# Reshaping a nanobody's interface with DhaM

The surface this nanobody covers is mostly helical, with exposed leucines and a valine lying among acidic side chains and short loops at its edges. It belongs to DhaM, the phosphoryl donor subunit of dihydroxyacetone kinase from Alicyclobacillus.

Target sequence: MDGAGIVIVSHSGKLSTGLAELLHQVAPNVQVAVASASSETLGTSAESIRSAIFEMPQSHHVIVLFDLGSSLLNAEVALELLDSATQARVHLVDAPLVEGAVAAAVALQSGLSWEEAVRQAQSARMTPKIAT

Starting nanobody sequence: QVQLVESGGGLVQAGGSLRLSCTASGRTSDIDVMAWFRQAPGKERDRVSAILTREPDTWYHDSVKGRFTISRDNAKNTVYLQMNSLKPEDTAVYYCAAKDFSSRTLSNGRRYWGQGTQVTVSS

Here is the predicted structure of the unmutated complex.
């Protein structure tokens, strides 16, 4: 019953759109929204992120992934401009953007909980692409 | 090291107005967001309104939209909450809060609280 969607926050619209397209290929039933963090102002970026969060049904948790630390700042400001109920269902996840988003989306597509999707996204930090 | 001092609370009849003030002192240049929260008896503290310190952006809880206005005076390091058309359900302790994201080593920044000011709206 606790559905979840993914919000991608990036300084590049082309990056976030391309990632969203990849997620649709591997997780077609998972709702994905994109938000801009490229604004000169915190307020404009926060508005974009809030708008993406509100694309998700109010019954859903929202997994937020971001490309850079400054995108994290923008997301944190966005959360300060939300009511408490909405903030409680929004989760900022510290993970590599591409690998974390794929891991979260695949987990959700497979019917796993939002908590497990978050854990799988976070685990991407520890999976090197080159075996040593 | 930010200190917040609220003032302006009191007793008012329904339909009346009050203006709350919150003056910040200390290391205020790092504050990114100022906000008003309120806590009614038996309820959790909840956000009422917020304002960015360097930009005009504001936010209001749906229950206060159109009645409350948040504003700031940067020269005085003061944030205001103008509360109009007050209702008995607005009765609560109102807290000023400030958020500092420069301490990002904790990922969620640091939040500072005032001691609160009582607002009582009688019918």
């Amino acid at each position: 019953m606790d559905g979840a969607g993914i919000v991608i926050v990036s300084h590049s619209g082309k990056l976030s759109t391309g990632l969203a397209e990849l997620l649709h290929q591997v997780a077609p039933n998972v709702q994905v929204a994109v938000a801009s963090a490229s604004s000169e102002t915190l307020g404009t970026s926060a508005e974009s992120i809030r708008s993406a969060i509100f694309e998700m049904p109010q019954s859903h948790h929202v997994i937020v992934l971001f490309d850079l630390g400054s995108s994290l700042l923008n997301a944190e400001v966005a959360l300060e401009l939300l009511d408490s109920a909405t903030q409680a269902r929004v989760h900022l996840v510290d993970a590599p953007l591409v690998e974390g988003a794929v891991a979260a989306a695949v987990a959700l597509q497979s019917g796993l909980s939002w908590e497990e999707a978050v854990r799988q996204a976070q685990s991407a930090r520890m999976t090197p692409k080159i075996a040593t | 090291q930010v200190q917040l001092v609220e003032s302006g609370g009191g007793l008012v009849q329904a339909g009346g107005s009050l203006r709350l003030s919150c003056t910040a002192s200390g290391r205020t240049s790092d504050i990114d967001v100022m906000a008003w929260f309120r806590q009614a008896p038996g309820k959790e503290r909840d956000r009422v309104s917020a304002i960015l310190t360097r930009e005009p952006d504001t936010w209001y809880h749906d229950s206060v939209k159109g009645r409350f206005t948040i504003s700031r005076d940067n020269a005085k390091n003061t944030v205001y909450l103008q509360m109009n058309s007050l209702k008995p359900e607005d009765t609560a302790v109102y807290y000023c809060a400030a958020k500092d994201f420069s301490s990002r080593t904790l990922s969620n920044g640091r939040r500072y609280w005032g001691q609160g000011t009582q607002v009582t709206v009688s019918s």

Residues are numbered sequentially along each chain, without an antibody numbering scheme. All structures and binding changes here are computed predictions, and none is measured. Each round edits the working design, meaning the best one so far, and is judged against it.

## CDR2 and CDR3 along the target helix

Round 1 changes the binder's Trp59 to Phe and Phe101 to Asp. Predicted binding comes out far weaker than for the starting design. In CDR2, Trp59 lies against target Leu81, Leu82 and Asp83, while in CDR3, Phe101 covers target Leu73, Glu76, Val77 and Glu80. The variant cannot be placed reliably. An aspartate would probably be repelled by those glutamates, but this round alone cannot separate the edits.

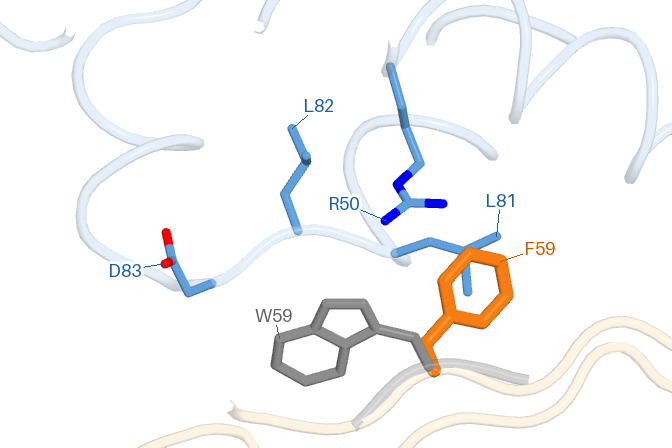
Trp59 to Phe, overlaid on the earlier pose near target Leu81, Leu82 and Asp83, with the old side chain gray, the new one orange and target residues blue. The close-ups each come from a single predicted structure, whose polar contacts are dashed; the discussion ignores those that don't recur across predictions.

Round 2 changes Glu55 to Leu in CDR2, and the computed verdict on binding is strongly unfavorable. Glu55 touches target Thr41 and Leu42 and hydrogen-bonds to the backbone of Leu42 and Gly43. A leucine side chain cannot accept hydrogen bonds, which may be why no dependable complex emerges.

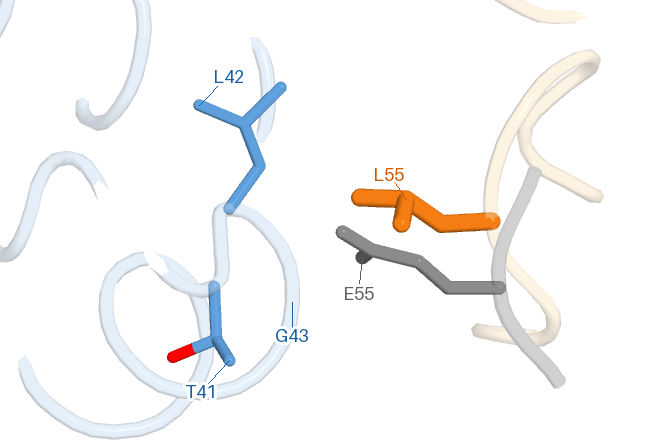
Glu55 to Leu beside target Thr41, Leu42 and Gly43.

Given Phe101 to Lys in round 3, the nanobody is expected to fall far short of the working design. A positive charge might seem suited to target Glu76 and Glu80, yet the binding mode becomes uncertain. The ring's nonpolar contact with target Leu73 and Val77 seems to matter more than matching the nearby charges.

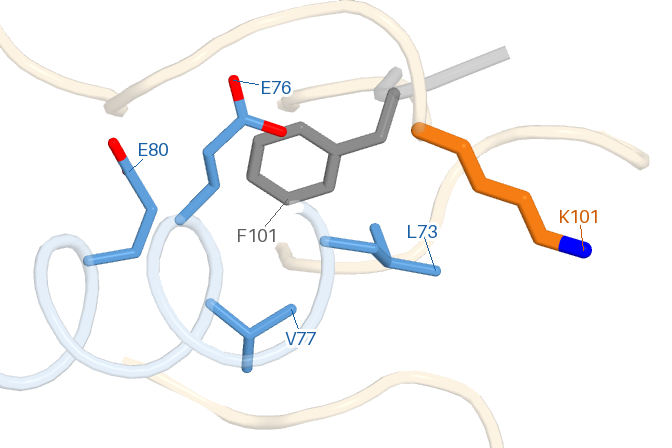
Phe101 to Lys, overlaid on the earlier pose near target Leu73, Glu76, Val77 and Glu80.

Round 4's variant, Lys99 to Asn in CDR3, is predicted to bind much worse. Lys99 rests against target Glu80 and forms a salt bridge with it. Asparagine is shorter and neutral, so it plausibly gives up both packing and attraction, although the variant's placement is too doubtful to show which matters.

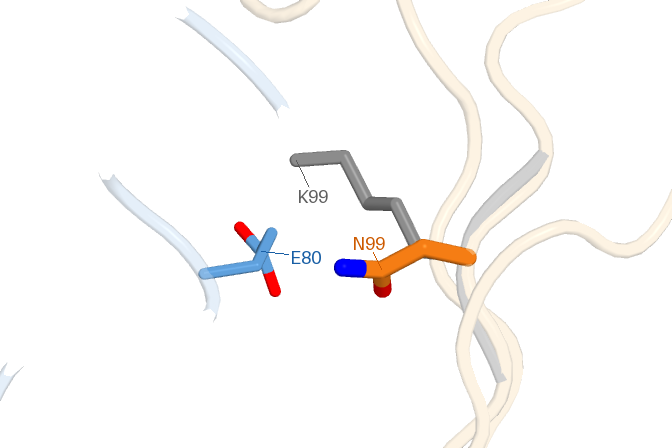
Lys99 to Asn, overlaid on the earlier pose beside target Glu80.

Round 5 makes the binder edit Trp59 to Phe alone, and the modelled interaction benefits. The smaller ring still contacts target Leu81, Leu82 and Asp83, while losing tryptophan's hydrogen bond to the Leu81 backbone. It may fit more comfortably, but the contacts do not explain the gain. Phe59 joins the working design, and Asp101 now looks responsible for the loss in round 1.

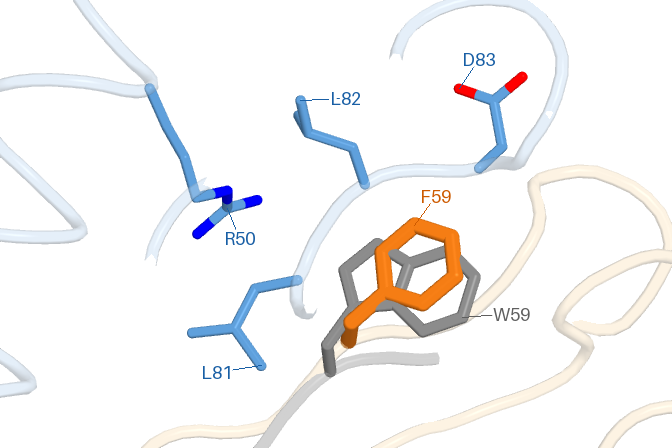
Trp59 to Phe near target Arg50, Leu81, Leu82 and Asp83.

With Asp57 to Asn and Lys99 to Tyr in round 6, the nanobody's predicted binding comes out far weaker. Asp57 in CDR2 sits against target Gly43, and Lys99 pairs with target Glu80. The variant has no trustworthy arrangement on the target. Round 4 casts suspicion on replacing the long, flexible lysine, though Asn57 may contribute.

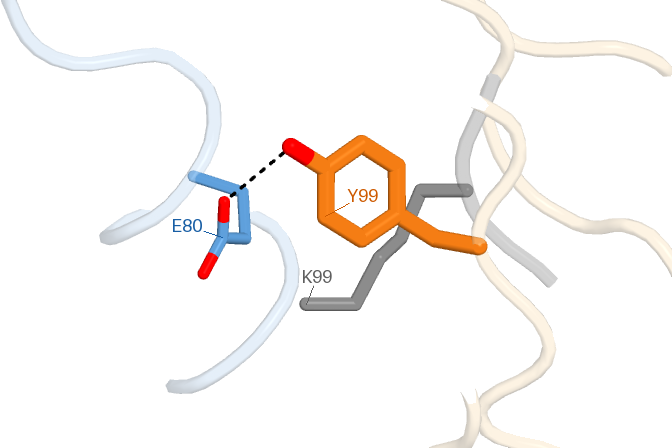
Lys99 to Tyr beside target Glu80.

Round 7 changes the binder's Phe101 to Asn, with a strongly unfavorable prediction for binding. Asparagine carries no charge, yet it too leaves the complex unresolved. This suggests that the earlier trouble goes beyond charge: a small polar group offers little cover for target Leu73 and Val77.

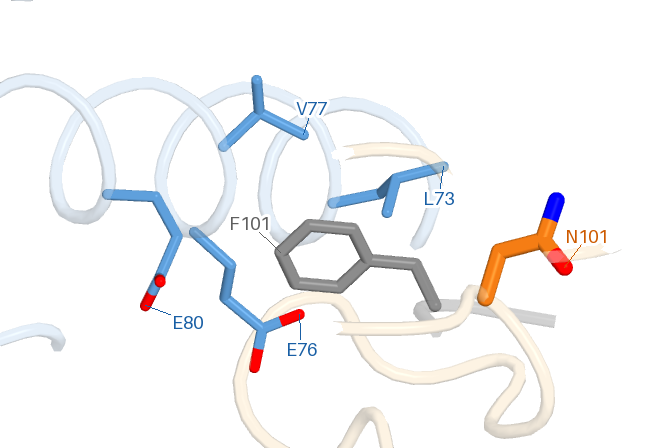
Phe101 to Asn, overlaid on the earlier pose near target Leu73, Glu76, Val77 and Glu80.

Given Phe59 to Lys in round 8, the binder is expected to fall well below the working design. Phe59 presents a flat face to target Leu81, Leu82 and Asp83. Lysine could in principle pair with the aspartate, but no convincing complex results. A flexible, charged chain is probably a poor substitute for a ring against those leucines.

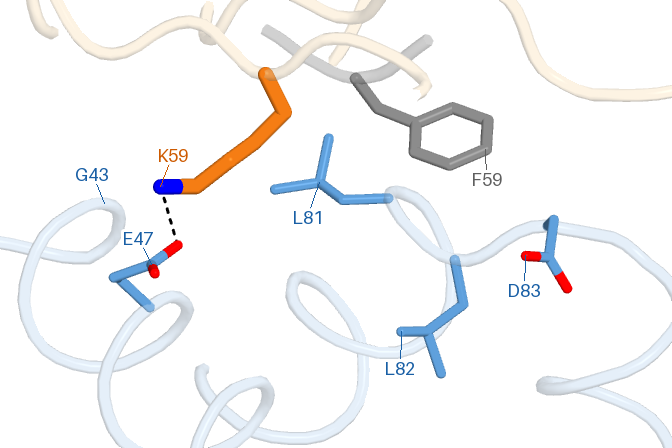
Phe59 to Lys near target Glu47, Leu81, Leu82 and Asp83.

## Around target Val77, Glu80 and Leu81

Round 9's variant, Val33 to Phe in CDR1, is predicted to bind far worse. Valine fits against target Glu80, which binder Lys99, Phe101 and Arg111 also contact. A bulky ring could crowd this busy spot, although the new geometry is too uncertain to confirm a clash.

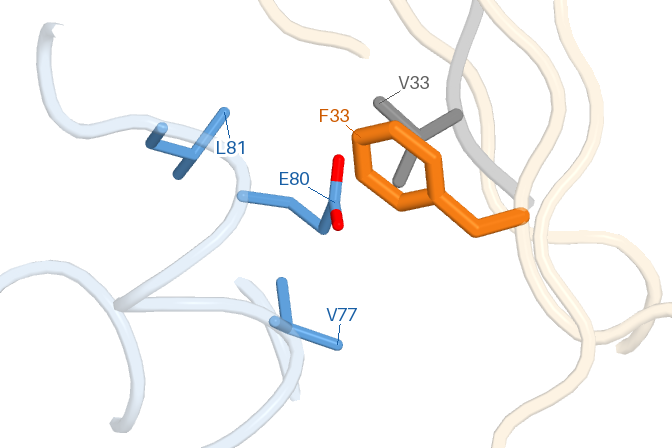
Val33 to Phe near target Val77, Glu80 and Leu81.

Round 10 combines Val33 to Ser with Leu52 to Phe, and the modelled nanobody associates much less readily. In the working design, Val33 meets target Glu80, and Leu52 of CDR2 meets target Leu81. One edit removes nonpolar surface and the other adds rigid bulk. Either could account for the lack of a well-defined complex.

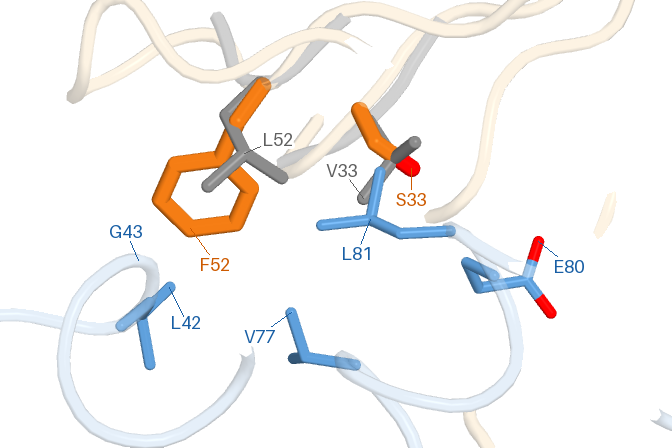
Val33 to Ser and Leu52 to Phe, overlaid on the earlier pose near target Leu42, Val77, Glu80 and Leu81.

Round 11 pairs Ala50 to Gly with Leu52 to Phe, both in CDR2, and the predicted interaction suffers badly. Ala50 only grazes target Glu80 and Leu81. Removing its methyl group might free some space but also loosens the backbone, and again the binder has no reliable placement. Phe52 is the shared suspect in rounds 10 and 11, though neither isolates it.

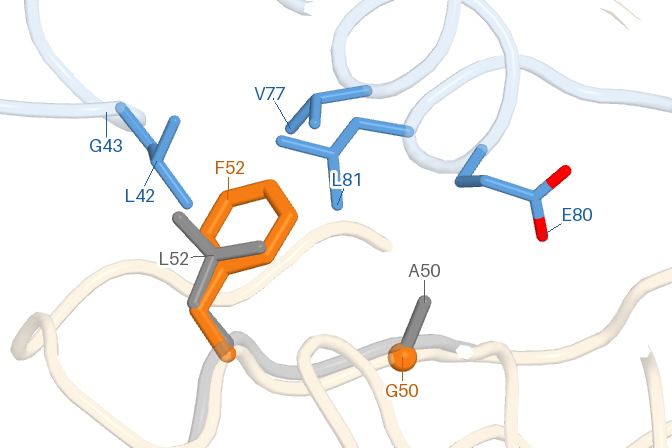
Ala50 to Gly and Leu52 to Phe, overlaid on the earlier pose near target Leu42, Val77, Glu80 and Leu81.

With the binder's Phe101 to Tyr in round 12, computed binding comes out far weaker. The edit adds just a hydroxyl to the ring covering target Leu73 and Val77, yet the complex becomes doubtful. The site may lack room for that polar tip, or a partner to satisfy it. Being aromatic is apparently not enough here.

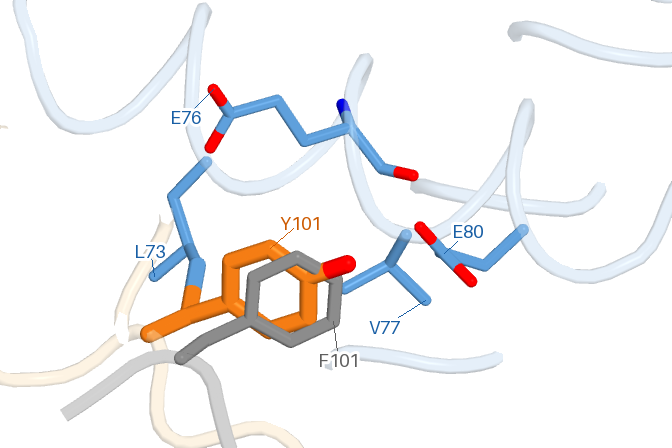
Phe101 to Tyr near target Leu73, Glu76, Val77 and Glu80.

## CDR2 beside target Leu42 and Gly43

Round 13 changes the binder's Glu55 to Arg, and the predicted effect on binding is strongly unfavorable. Glutamate accepts hydrogen bonds from the backbone of target Leu42 and Gly43, whereas arginine is a longer, positive donor. Like leucine, it yields no credible arrangement, suggesting that this stretch of backbone prefers an acceptor.

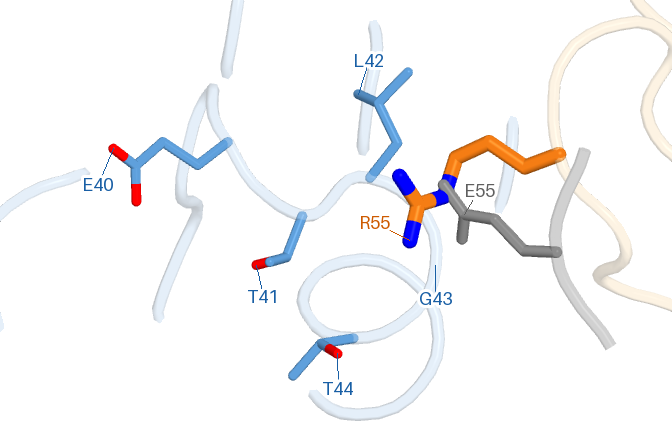
Glu55 to Arg near target Glu40, Thr41, Leu42 and Gly43.

Given Asp57 to Thr in round 14, the nanobody is expected to surpass the working design in binding. Both side chains rest against target Gly43, so the contacts offer no clear reason. Shedding a negative charge near target Glu47 is one possibility. Thr57 is carried forward alongside Phe59.

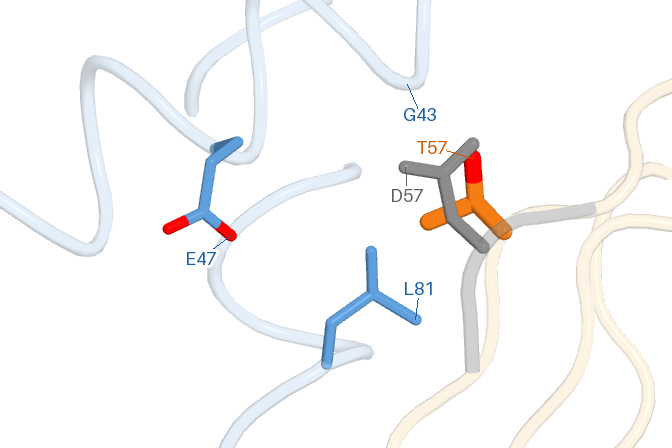
Asp57 to Thr near target Gly43, Glu47 and Leu81.

## The two ends of the target helix

Round 15's variant, with Phe59 to Tyr in CDR2 and Leu106 to Gly in CDR3, is predicted to bind better. Tyr59 keeps the contact with target Leu81 and Leu82 and adds a hydrogen bond to the backbone of Asp83. Binder position 106 has no consistent target contact before or after.

Elsewhere, the backbone of binder Ser102 gains a hydrogen bond to target Glu76, and binder Ser103 settles against target Leu72 and Leu73. Meanwhile, binder Glu55 loses touch with target Thr41, and binder Lys99 loses its salt bridge to target Glu80 while staying packed against it. Glycine may let CDR3 shift, but neither edit can be credited alone. Both enter the working design.

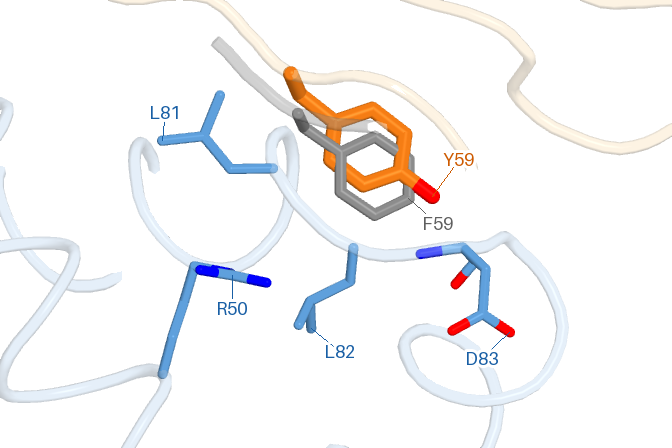
Phe59 to Tyr near target Arg50, Leu81, Leu82 and Asp83.

Round 16 changes the binder's Phe101 to Ile, and the modelled variant associates about as readily as the working design. Isoleucine retains contact with target Leu73, Glu76 and Val77 but not Glu80. Binder Ser102 now hydrogen-bonds to target Glu76 through its side chain instead of its backbone. Nonpolar bulk appears sufficient without a ring, at least in this updated design. With no clear gain, Phe101 stays.

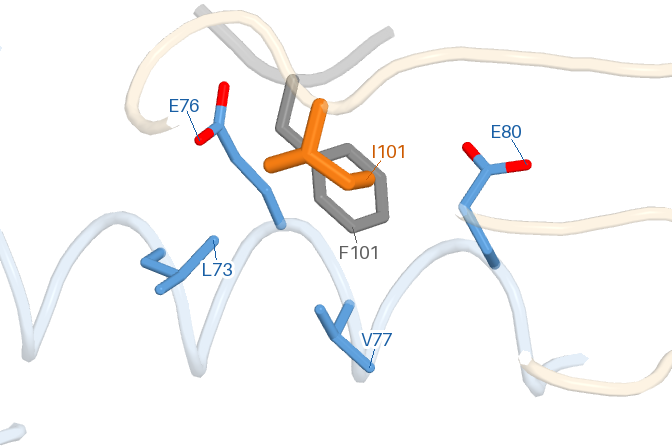
Phe101 to Ile near target Leu73, Glu76, Val77 and Glu80.

Round 17 changes the binder's Glu55 to Lys and Ser103 to Ile, and the predicted interaction suffers. Lys55 still touches target Leu42 but loses the hydrogen bonds to the Leu42 and Gly43 backbone. Ser103 lies against target Leu72 and Leu73 and hydrogen-bonds to Glu76 through both backbone and side chain, whereas Ile103 contacts only target Gly69. Both edits remove polar anchors, so either may contribute, and neither is kept.

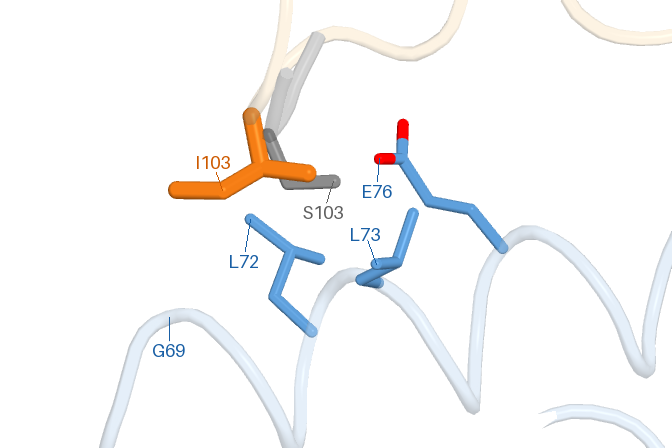
Ser103 to Ile near target Gly69, Leu72, Leu73 and Glu76.

## The whole interface

The best design comes from round 15 and is predicted to bind far better than the start, with a confidently modelled interface. Its net edits are Asp57 to Thr, Trp59 to Tyr and Leu106 to Gly.

Final sequence: QVQLVESGGGLVQAGGSLRLSCTASGRTSDIDVMAWFRQAPGKERDRVSAILTREPTTYYHDSVKGRFTISRDNAKNTVYLQMNSLKPEDTAVYYCAAKDFSSRTGSNGRRYWGQGTQVTVSS

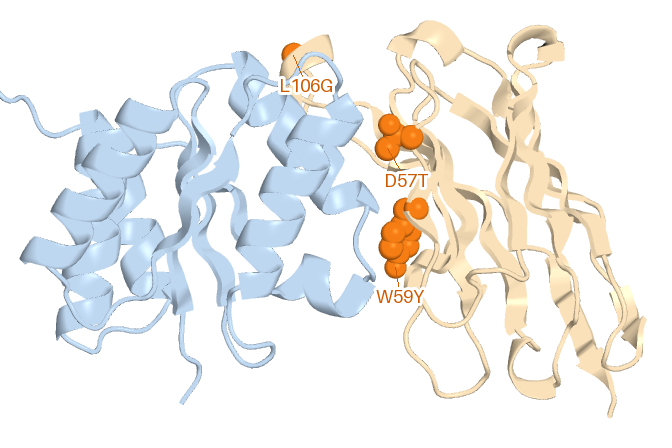
The final complex, with the target pale blue, the binder pale orange and side chains that differ from the start shown as orange spheres.

The predictions favor a nonpolar side chain, Phe or Ile, at binder position 101 over target Leu73 and Val77, and a single ring, Phe or Tyr, at binder position 59 against target Leu81 and Leu82. Around these they favor a binder with Glu55 accepting hydrogen bonds from the target backbone, neutral Thr57 beside target Gly43, and compact Val33 and long Lys99 against target Glu80.

The favored design also meets target Glu76 with Ser102 and Ser103, in a loop containing Gly106. Its unedited Arg47 and Arg111 form salt bridges with target Glu80, and its framework Asp46 hydrogen-bonds to target Ser84.

In the binder, the predictions discourage charged or polar groups at 101, even tyrosine's hydroxyl, along with lysine at 59, a bulky ring at 33 and possibly 52, asparagine at 99, and loss of the acceptor at 55. Although this target surface is acidic, they favor preserving nonpolar packing and backbone hydrogen bonds over trading them for positive charge.